Tuning a minibinder against a STAS/SEC14 domain-containing protein

We started from a helical minibinder of 71 residues, modelled with its first and fourth helices lying against a STAS/SEC14 domain-containing protein from Verrucomicrobiota. The target sequence may represent just one domain of that protein.

The target: MPFEYSWEERGFYCRFWGEVPEWEIKAKNVNFSNDPRCDDCLYQILDGTDIDAFILPAQGITKIASNDIGMCAYLKSLSVVLVGTKPEVRDVFQQYVSTCLRMNITWKFHICETLEQARKWLKQQEKVRSREKNPNANSKLENRT

The starting binder: MSEREKPRILGKDRLERLLGEEPAERIVEAFEGVRTEEEFDRAFEALKRARDLSPDDLEAVRFILRGMVSQ

Modelled complex:
């Protein structure tokens, strides 16, 4: 199979390996966006641990990022973590993230070397969201007499 | 439910949540039978002129509609 994915309670996990052509990235985006679970999704993991290379046309990264403008307008809050074992894979991820940020995509991005690091970062993002939702929760408990 | 009906139902539901039932119904009707990129662009330009949507809402609507028509 060209790639695999699974839905998690609050997230979307996908894994690519070997040489990754543009059509696999497009297919992943279709599978994500055309599922009702997308609407309540908090994070996406792109597990590229076993990616050797990307096979992208000229402007491929720009095209992928441009397509995410609409998705971001619909799904405004998303934590996206990209896992790449090889430095050249992480360089492509950095180009993608930089392009998204230039296009004013408001998602939170993180690039890392291992899935363990990705899960740790997502756990920290969960803490940040909890504090923003209830910034004074502990102080209210302390004020009870 | 057919594979063709699922994207349409999801898209209509998303439009209803974003814009309300009446705008969603009208927009879905306006995009019935759209099959080419040129047809999509023409229909979307007509939508922009017919409705006073924010730029952000227009991009969200574009995303939803592309999901409905790209089977």
């Amino acid at each position: 199979m060209p790639f695999e994915y699974s839905w998690e309670e609050r997230g979307f996990y996908c894994r690519f390996w070997g040489e990754v052509p543009e059509w696999e990235i497009k297919a992943k985006n279709v599978n994500f966006s055309n599922d009702p679970r997308c609407d309540d999704c908090l994070y996406q993991i792109l597990d590229g641990t076993d990616i050797d290379a990307f096979i992208l046309p000229a402007q491929g990264i720009t095209k992928i990022a441009s397509n995410d403008i609409g998705m971001c307008a619909y799904l405004k809050s998303l934590s996206v973590v990209l896992v790449g074992t090889k430095p050249e894979v992480r360089d492509v991820f950095q180009q993608y993230v930089s392009t998204c940020l230039r296009m004013n995509i408001t998602w939170k991005f993180h690039i890392c070397e291992t899935l363990e690091q990705a899960r740790k970062w997502l756990k920290q993002q969960e803490k940040v969201r909890s504090r923003e939702k209830n910034p004074n929760a502990n102080s209210k408990l302390e004020n009870r007499t | 439910m057919s594979e063709r009906e699922k994207p349409r139902i999801l898209g209509k539901d998303r439009l209803e949540r974003l814009l309300g039932e009446e705008p969603a119904e009208r927009i879905v009707e306006a995009f019935e039978g759209v099959r080419t990129e040129e047809e999509f662009d023409r229909a979307f330009e007509a939508l922009k002129r017919a409705r006073d949507l924010s730029p952000d809402d227009l991009e969200a609507v574009r995303f939803i509609l592309r999901g409905m028509v790209s089977q």

On the binder's first helix, L10 rested against target N34, D35 and P36. Binder R14 and R17 both formed salt bridges with target D39 and hydrogen bonds with target Y74, while R14 also leaned on that tyrosine and hydrogen-bonded to the backbone of target S33.

On the fourth helix, binder F63 nestled among target S33, G70, M71 and Y74. Binder A60 met target A73 and Y74, binder I64 also touched Y74, binder E59 lay against target I69, and binder D56 formed a salt bridge with target K76.

Every structure and binding outcome here was computed, and none was measured. Each step made substitutions in the binder and was compared with the current lead, which at first was the starting design.

We began with R17→S, and the predicted association with the target deteriorated sharply. The arginine had reached target D39 and Y74, whereas the variant could not be placed reliably on the target. Serine is short and uncharged, so losing the salt bridge was a plausible cause.

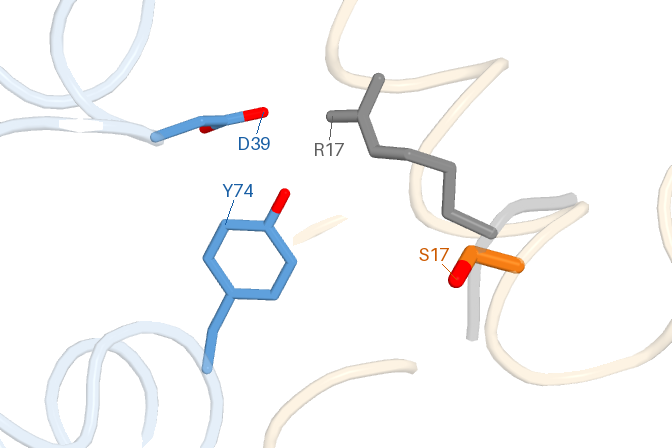
R17→S, laid onto the earlier design's pose, near target D39 and Y74; in all close-ups the old side chain is gray, the new one orange and the target's residues blue. The close-ups each come from a single predicted structure, whose polar contacts are dashed; the text follows the consensus of the predictions, so the two can differ.

The A60→N variant looked like a far worse binder than the current lead in the prediction. Alanine had sat against target A73 and Y74, and with asparagine the binding geometry became uncertain. A larger, polar side chain probably suited this close, largely nonpolar contact poorly.

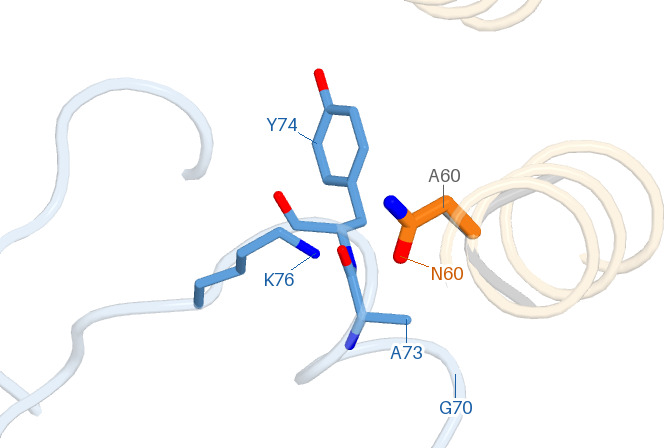
A60→N, laid onto the earlier design's pose, with target G70, A73, Y74 and K76.

In the R14→D variant, the computed bond with the target was much weaker. The arginine had tied together target S33, D39 and Y74, and no dependable arrangement emerged without it. Aspartate presumably lacked the reach for those contacts and brought a negative charge toward target D39.

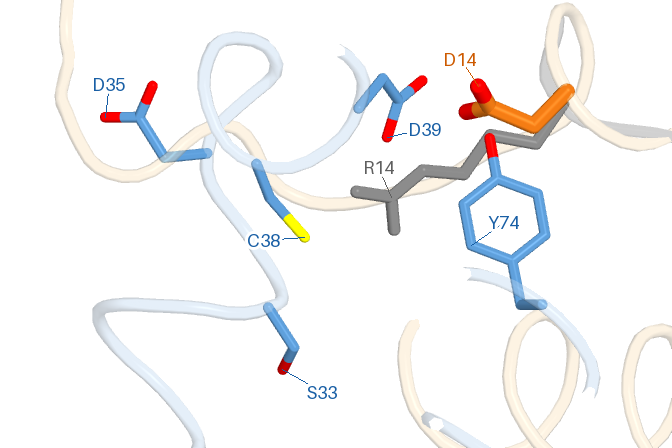
R14→D, overlaid on the earlier design's pose, with target S33, D35, C38, D39 and Y74.

With R17→Q and D56→E together, the binder was predicted to grip far worse. The original residues had paired with target D39 and K76, respectively, and the variant's position was unresolved. Glutamate keeps its charge while glutamine gives one up, which made position 17 the likelier culprit, though this step could not separate them.

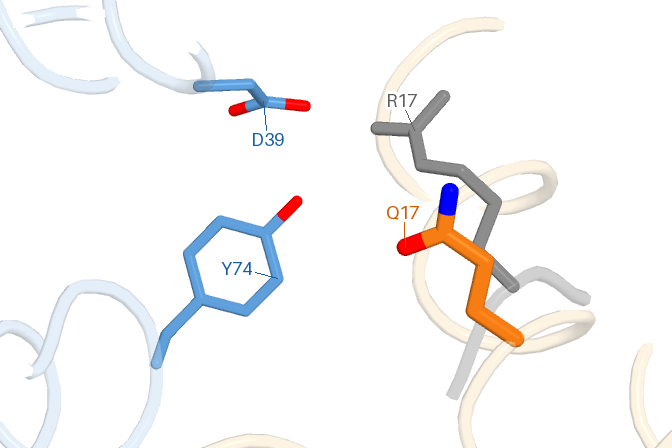
R17→Q, set on the earlier design's pose, beside target D39 and Y74.

With A60→F and F63→Y in place, predicted binding fell steeply. Both original residues had touched target Y74, and the variant found no convincing fit. A ring at 60 may have crowded the surface, or a hydroxyl at 63 may have been awkward to bury near target G70 and M71.

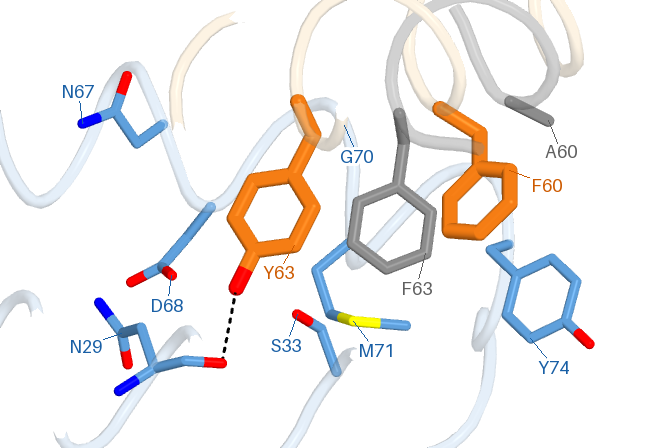
F63→Y and A60→F, with target N29, S33, N67, D68, G70, M71 and Y74.

For F63→I with G67→P, the computed verdict was strongly unfavorable. Binder F63 had filled the space by target M71 and Y74, and binder G67 had only grazed target N34. The variant had no trustworthy placement. Isoleucine lacks the flat ring and proline tends to disrupt a helix, so either could have been responsible.

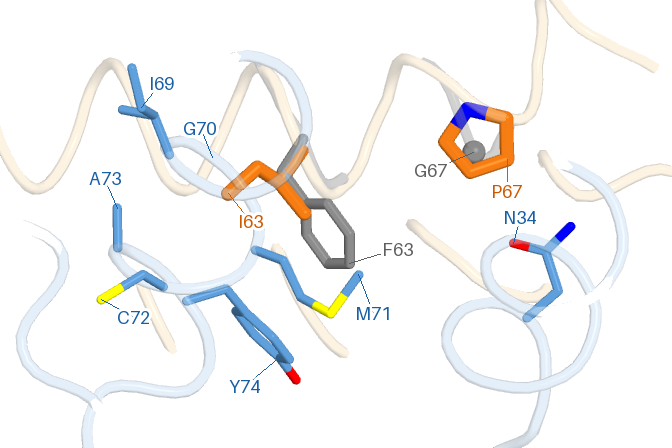
F63→I and G67→P, laid onto the earlier design's pose, with target N34, I69, G70, M71, A73 and Y74.

With R14→Y and E59→L, the modelled association deteriorated greatly, and the complex became too uncertain to read new contacts. Tyrosine could not supply the arginine's salt bridge to target D39, a likely cost. The effect of leucine, replacing a glutamate that lay against target I69, could not be judged separately.

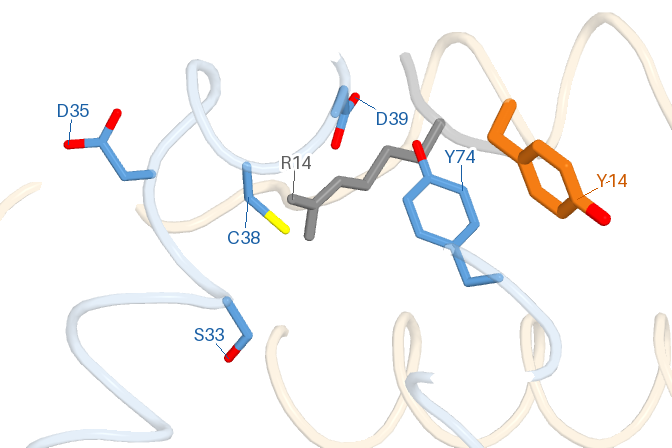
R14→Y, overlaid on the earlier design's pose, with target S33, D35, C38, D39 and Y74.

The F63→L variant looked like a far poorer binder in the calculation, with no settled position on the target. Leucine is hydrophobic too, so the result suggested that the hollow formed by target S33, G70, M71 and Y74 called for the size and shape of the phenyl ring.

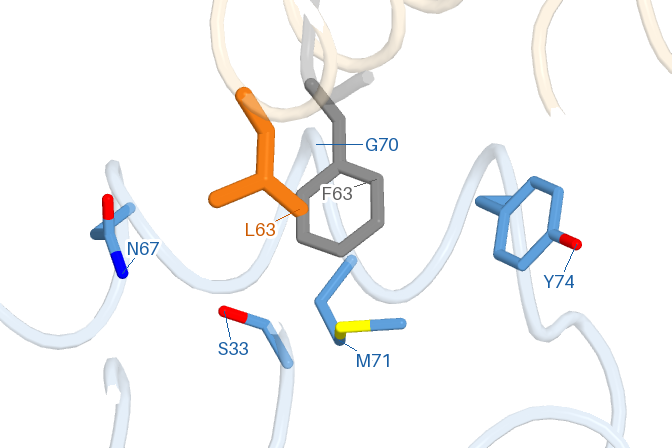
F63→L, with target S33, N67, G70, M71 and Y74.

In the L10→F variant, the predicted bond was much weaker than in the current lead. Phenylalanine still touched target D35 and P36 but lost leucine's contact with target N34. The rigid ring may have fitted this surface less well, although that small change in contacts did not fully explain so large a drop.

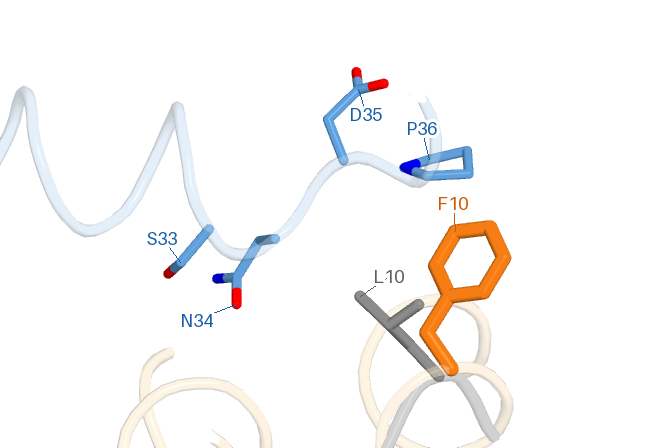
L10→F, with target S33, N34, D35 and P36.

With R14→F and R17→V, the binder's computed grip was far worse, and no reliable complex emerged. Neither hydrophobic side chain could reproduce the arginines' salt bridges to target D39 or their hydrogen bonds to target Y74, which probably left that polar patch without partners.

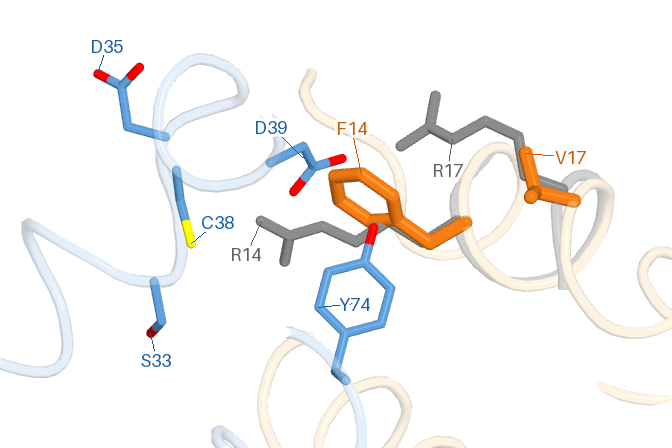
R14→F and R17→V, set on the earlier design's pose, with target S33, D35, C38, D39 and Y74.

With R17→E and F63→I in place, predicted binding dropped a long way. Again the binder could not be positioned with any certainty. A negative charge had replaced a partner of target D39, and the ring beside target M71 and Y74 was gone, so both substitutions were plausible causes.

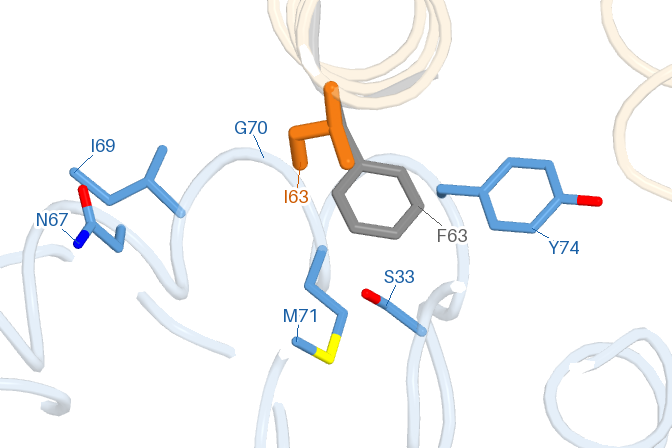
F63→I, laid onto the earlier design's pose, with target S33, N67, I69, G70, M71 and Y74.

For P7→R, the computed verdict was favorable. Proline had made no lasting contact with the target, and arginine just brushed target N34. So light a touch hardly explained the gain, and removing proline may also have steadied the first helix. This variant became the current lead, and R7 was carried forward.

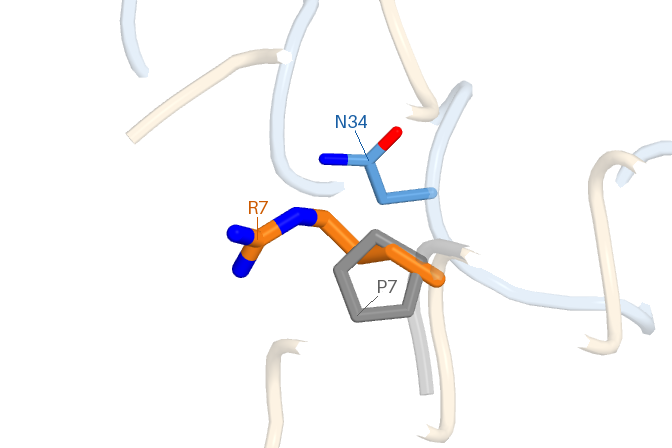
P7→R, beside target N34.

With L10→A and D56→Q, the predicted association deteriorated badly, leaving the binding geometry in doubt. Alanine would cover less of target N34, D35 and P36 than leucine had, and neutral glutamine could not keep the salt bridge to target K76. We could not divide the loss between them.

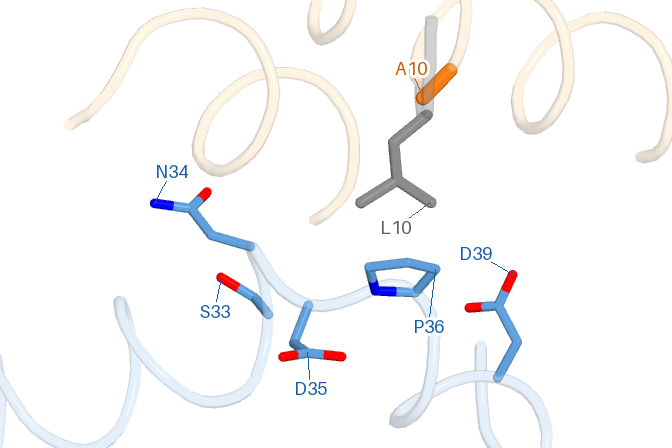
L10→A, with target S33, N34, D35, P36 and D39.

The D56→E variant looked like neither a better nor a worse binder in the prediction. Glutamate kept the salt bridge to target K76 and also lay against that lysine, suggesting that either acid would serve. This strengthened the suspicion that R17→Q had caused the earlier paired loss. The current lead kept D56.

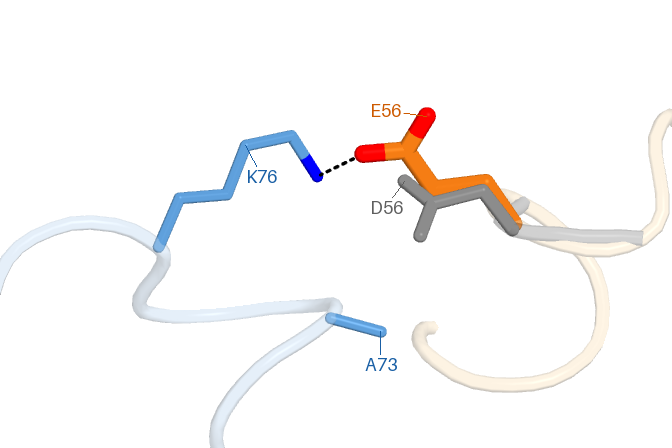
D56→E, with target A73 and K76.

In the F63→L variant, now made with R7 present, the computed bond was much weaker than in the current lead. This time contacts could be read: leucine touched target G70, M71 and Y74 but no longer S33. Binder A60 shifted from target A73 and Y74 to G70, the salt bridge from binder D56 to target K76 broke, and binder D13 came near the like-charged target D39. The phenyl ring apparently helped hold the whole interface in register.

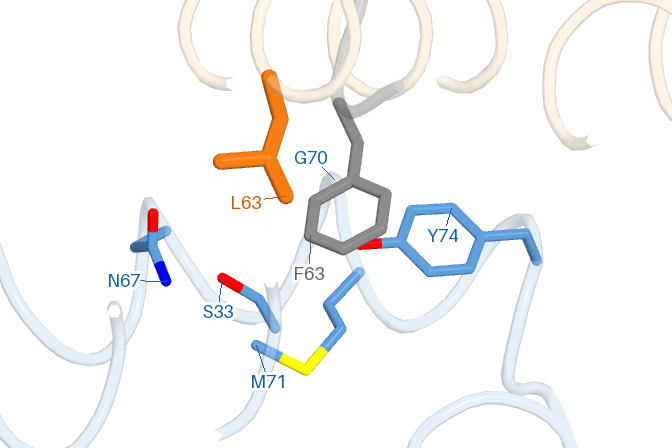
F63→L, among target S33, N67, G70, M71 and Y74.

With E59→L and G67→A, the binder was predicted to grip the target better. Leucine kept the contact with target I69 and added target A73, a sensible match for nonpolar neighbors. Where glycine had only skimmed target N34, alanine, which favors helices, made a backbone hydrogen bond to it. Neither substitution was tested alone, so the credit belonged to the pair. Both joined R7 in the current lead, and the result pointed to R14→Y as the likelier problem in the earlier step containing E59→L.

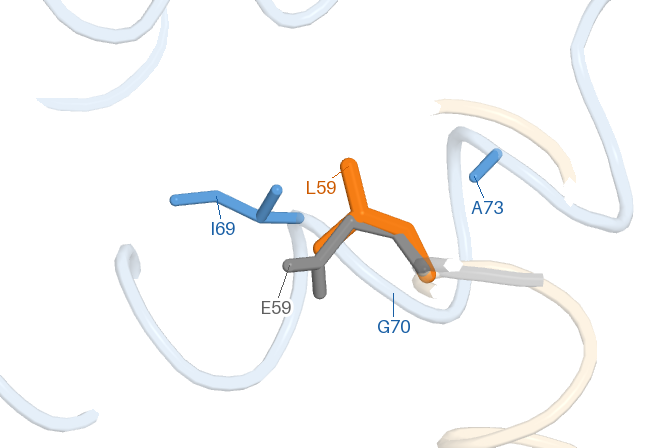
E59→L, with target I69, G70 and A73.

With A30→G in place, predicted binding stayed about level. This position on the binder's second helix made no persistent target contact with either residue, which probably explained the indifference. The current lead kept its alanine.

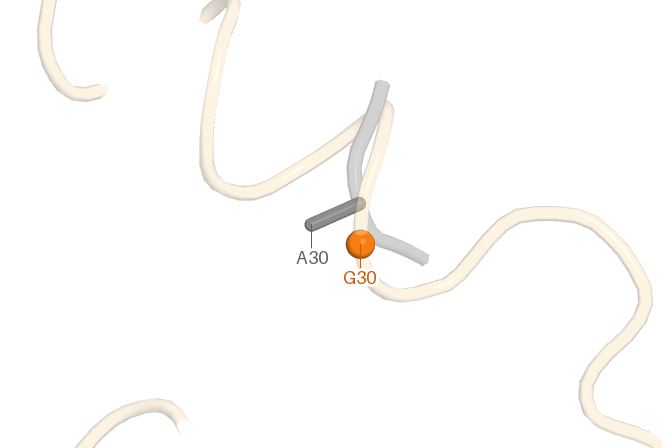
A30→G, with no target residue close enough to be drawn.

For F63→W with S70→A, the computed verdict was unfavorable. Tryptophan touched the same target residues as phenylalanine, but the hydrogen bond to target Y74 passed from binder R14 to R17. At binder position 70, in a loop, serine's hydrogen bond to target N34 gave way to a faint touch from alanine. The lost hydroxyl, the bulkier ring or both may have been to blame.

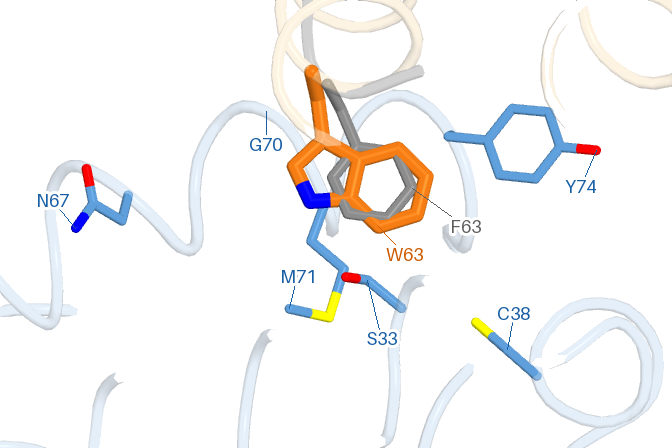
F63→W, with target S33, C38, N67, G70, M71 and Y74.

With A60→I and F63→W, the modelled association deteriorated. Isoleucine still met target A73 and Y74, and tryptophan added target C38 to the ring's existing neighbors. However, binder D56 lost its salt bridge to target K76, and binder I64 lost touch with target Y74. The combined bulk may have propped the fourth helix away from the surface. Neither substitution was kept.

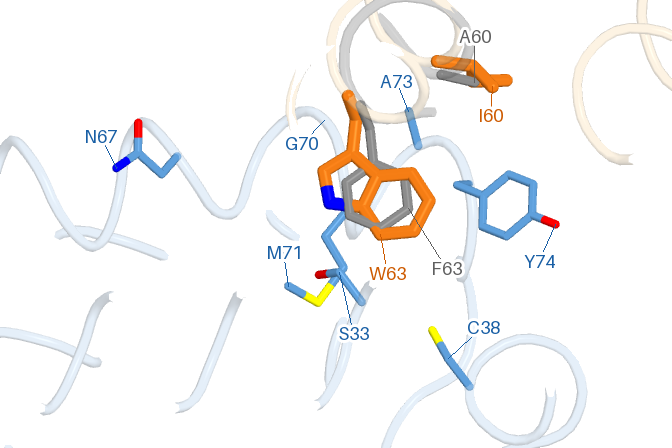
F63→W and A60→I, with target S33, C38, N67, G70, M71, A73 and Y74.

The best design overall carried P7→R, E59→L and G67→A. It was predicted to bind far better than the start, with a confidently modelled interface.

Its sequence: MSEREKRRILGKDRLERLLGEEPAERIVEAFEGVRTEEEFDRAFEALKRARDLSPDDLLAVRFILRAMVSQ

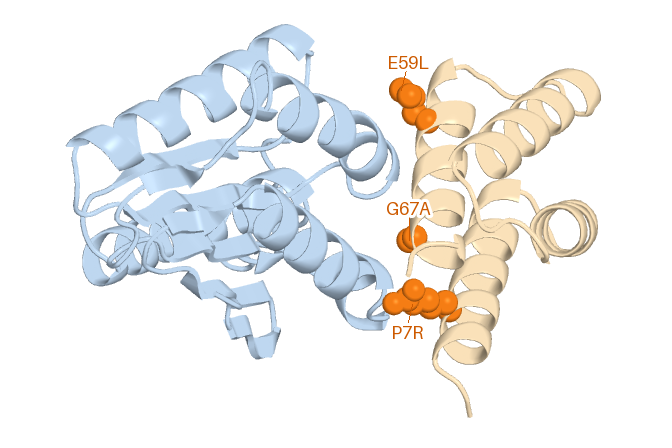
The whole final complex, with the target pale blue, the binder pale orange and the side chains that differ from the start as orange spheres.

So what did this target want? On the binder's first helix, the predictions favored arginines at 14 and 17, both paired with target D39, with R14 also holding target S33 and Y74. They favored leucine at 10, against target N34, D35 and P36. On the fourth helix, they favored phenylalanine at 63, between target S33, G70, M71 and Y74, and a small alanine at 60. Either aspartate or glutamate served at 56, opposite target K76. Binder I64 also supported the contact with target Y74, though it was never varied.

The predicted gains came around that core: arginine at 7, which lay against target N34 in the final model, and the pair of leucine at 59, by target I69 and A73, and alanine at 67, hydrogen-bonded through its backbone to N34. Binder S70 gave N34 another polar partner, although its value was never isolated.

The predictions argued against neutral or acidic replacements for R14 and R17, a ring at 10, anything larger than alanine at 60, and smaller or larger substitutes for F63, with the caution that many of these were seen only in pairs. They favored keeping the charge pairs and the snug central fit while refining the edges.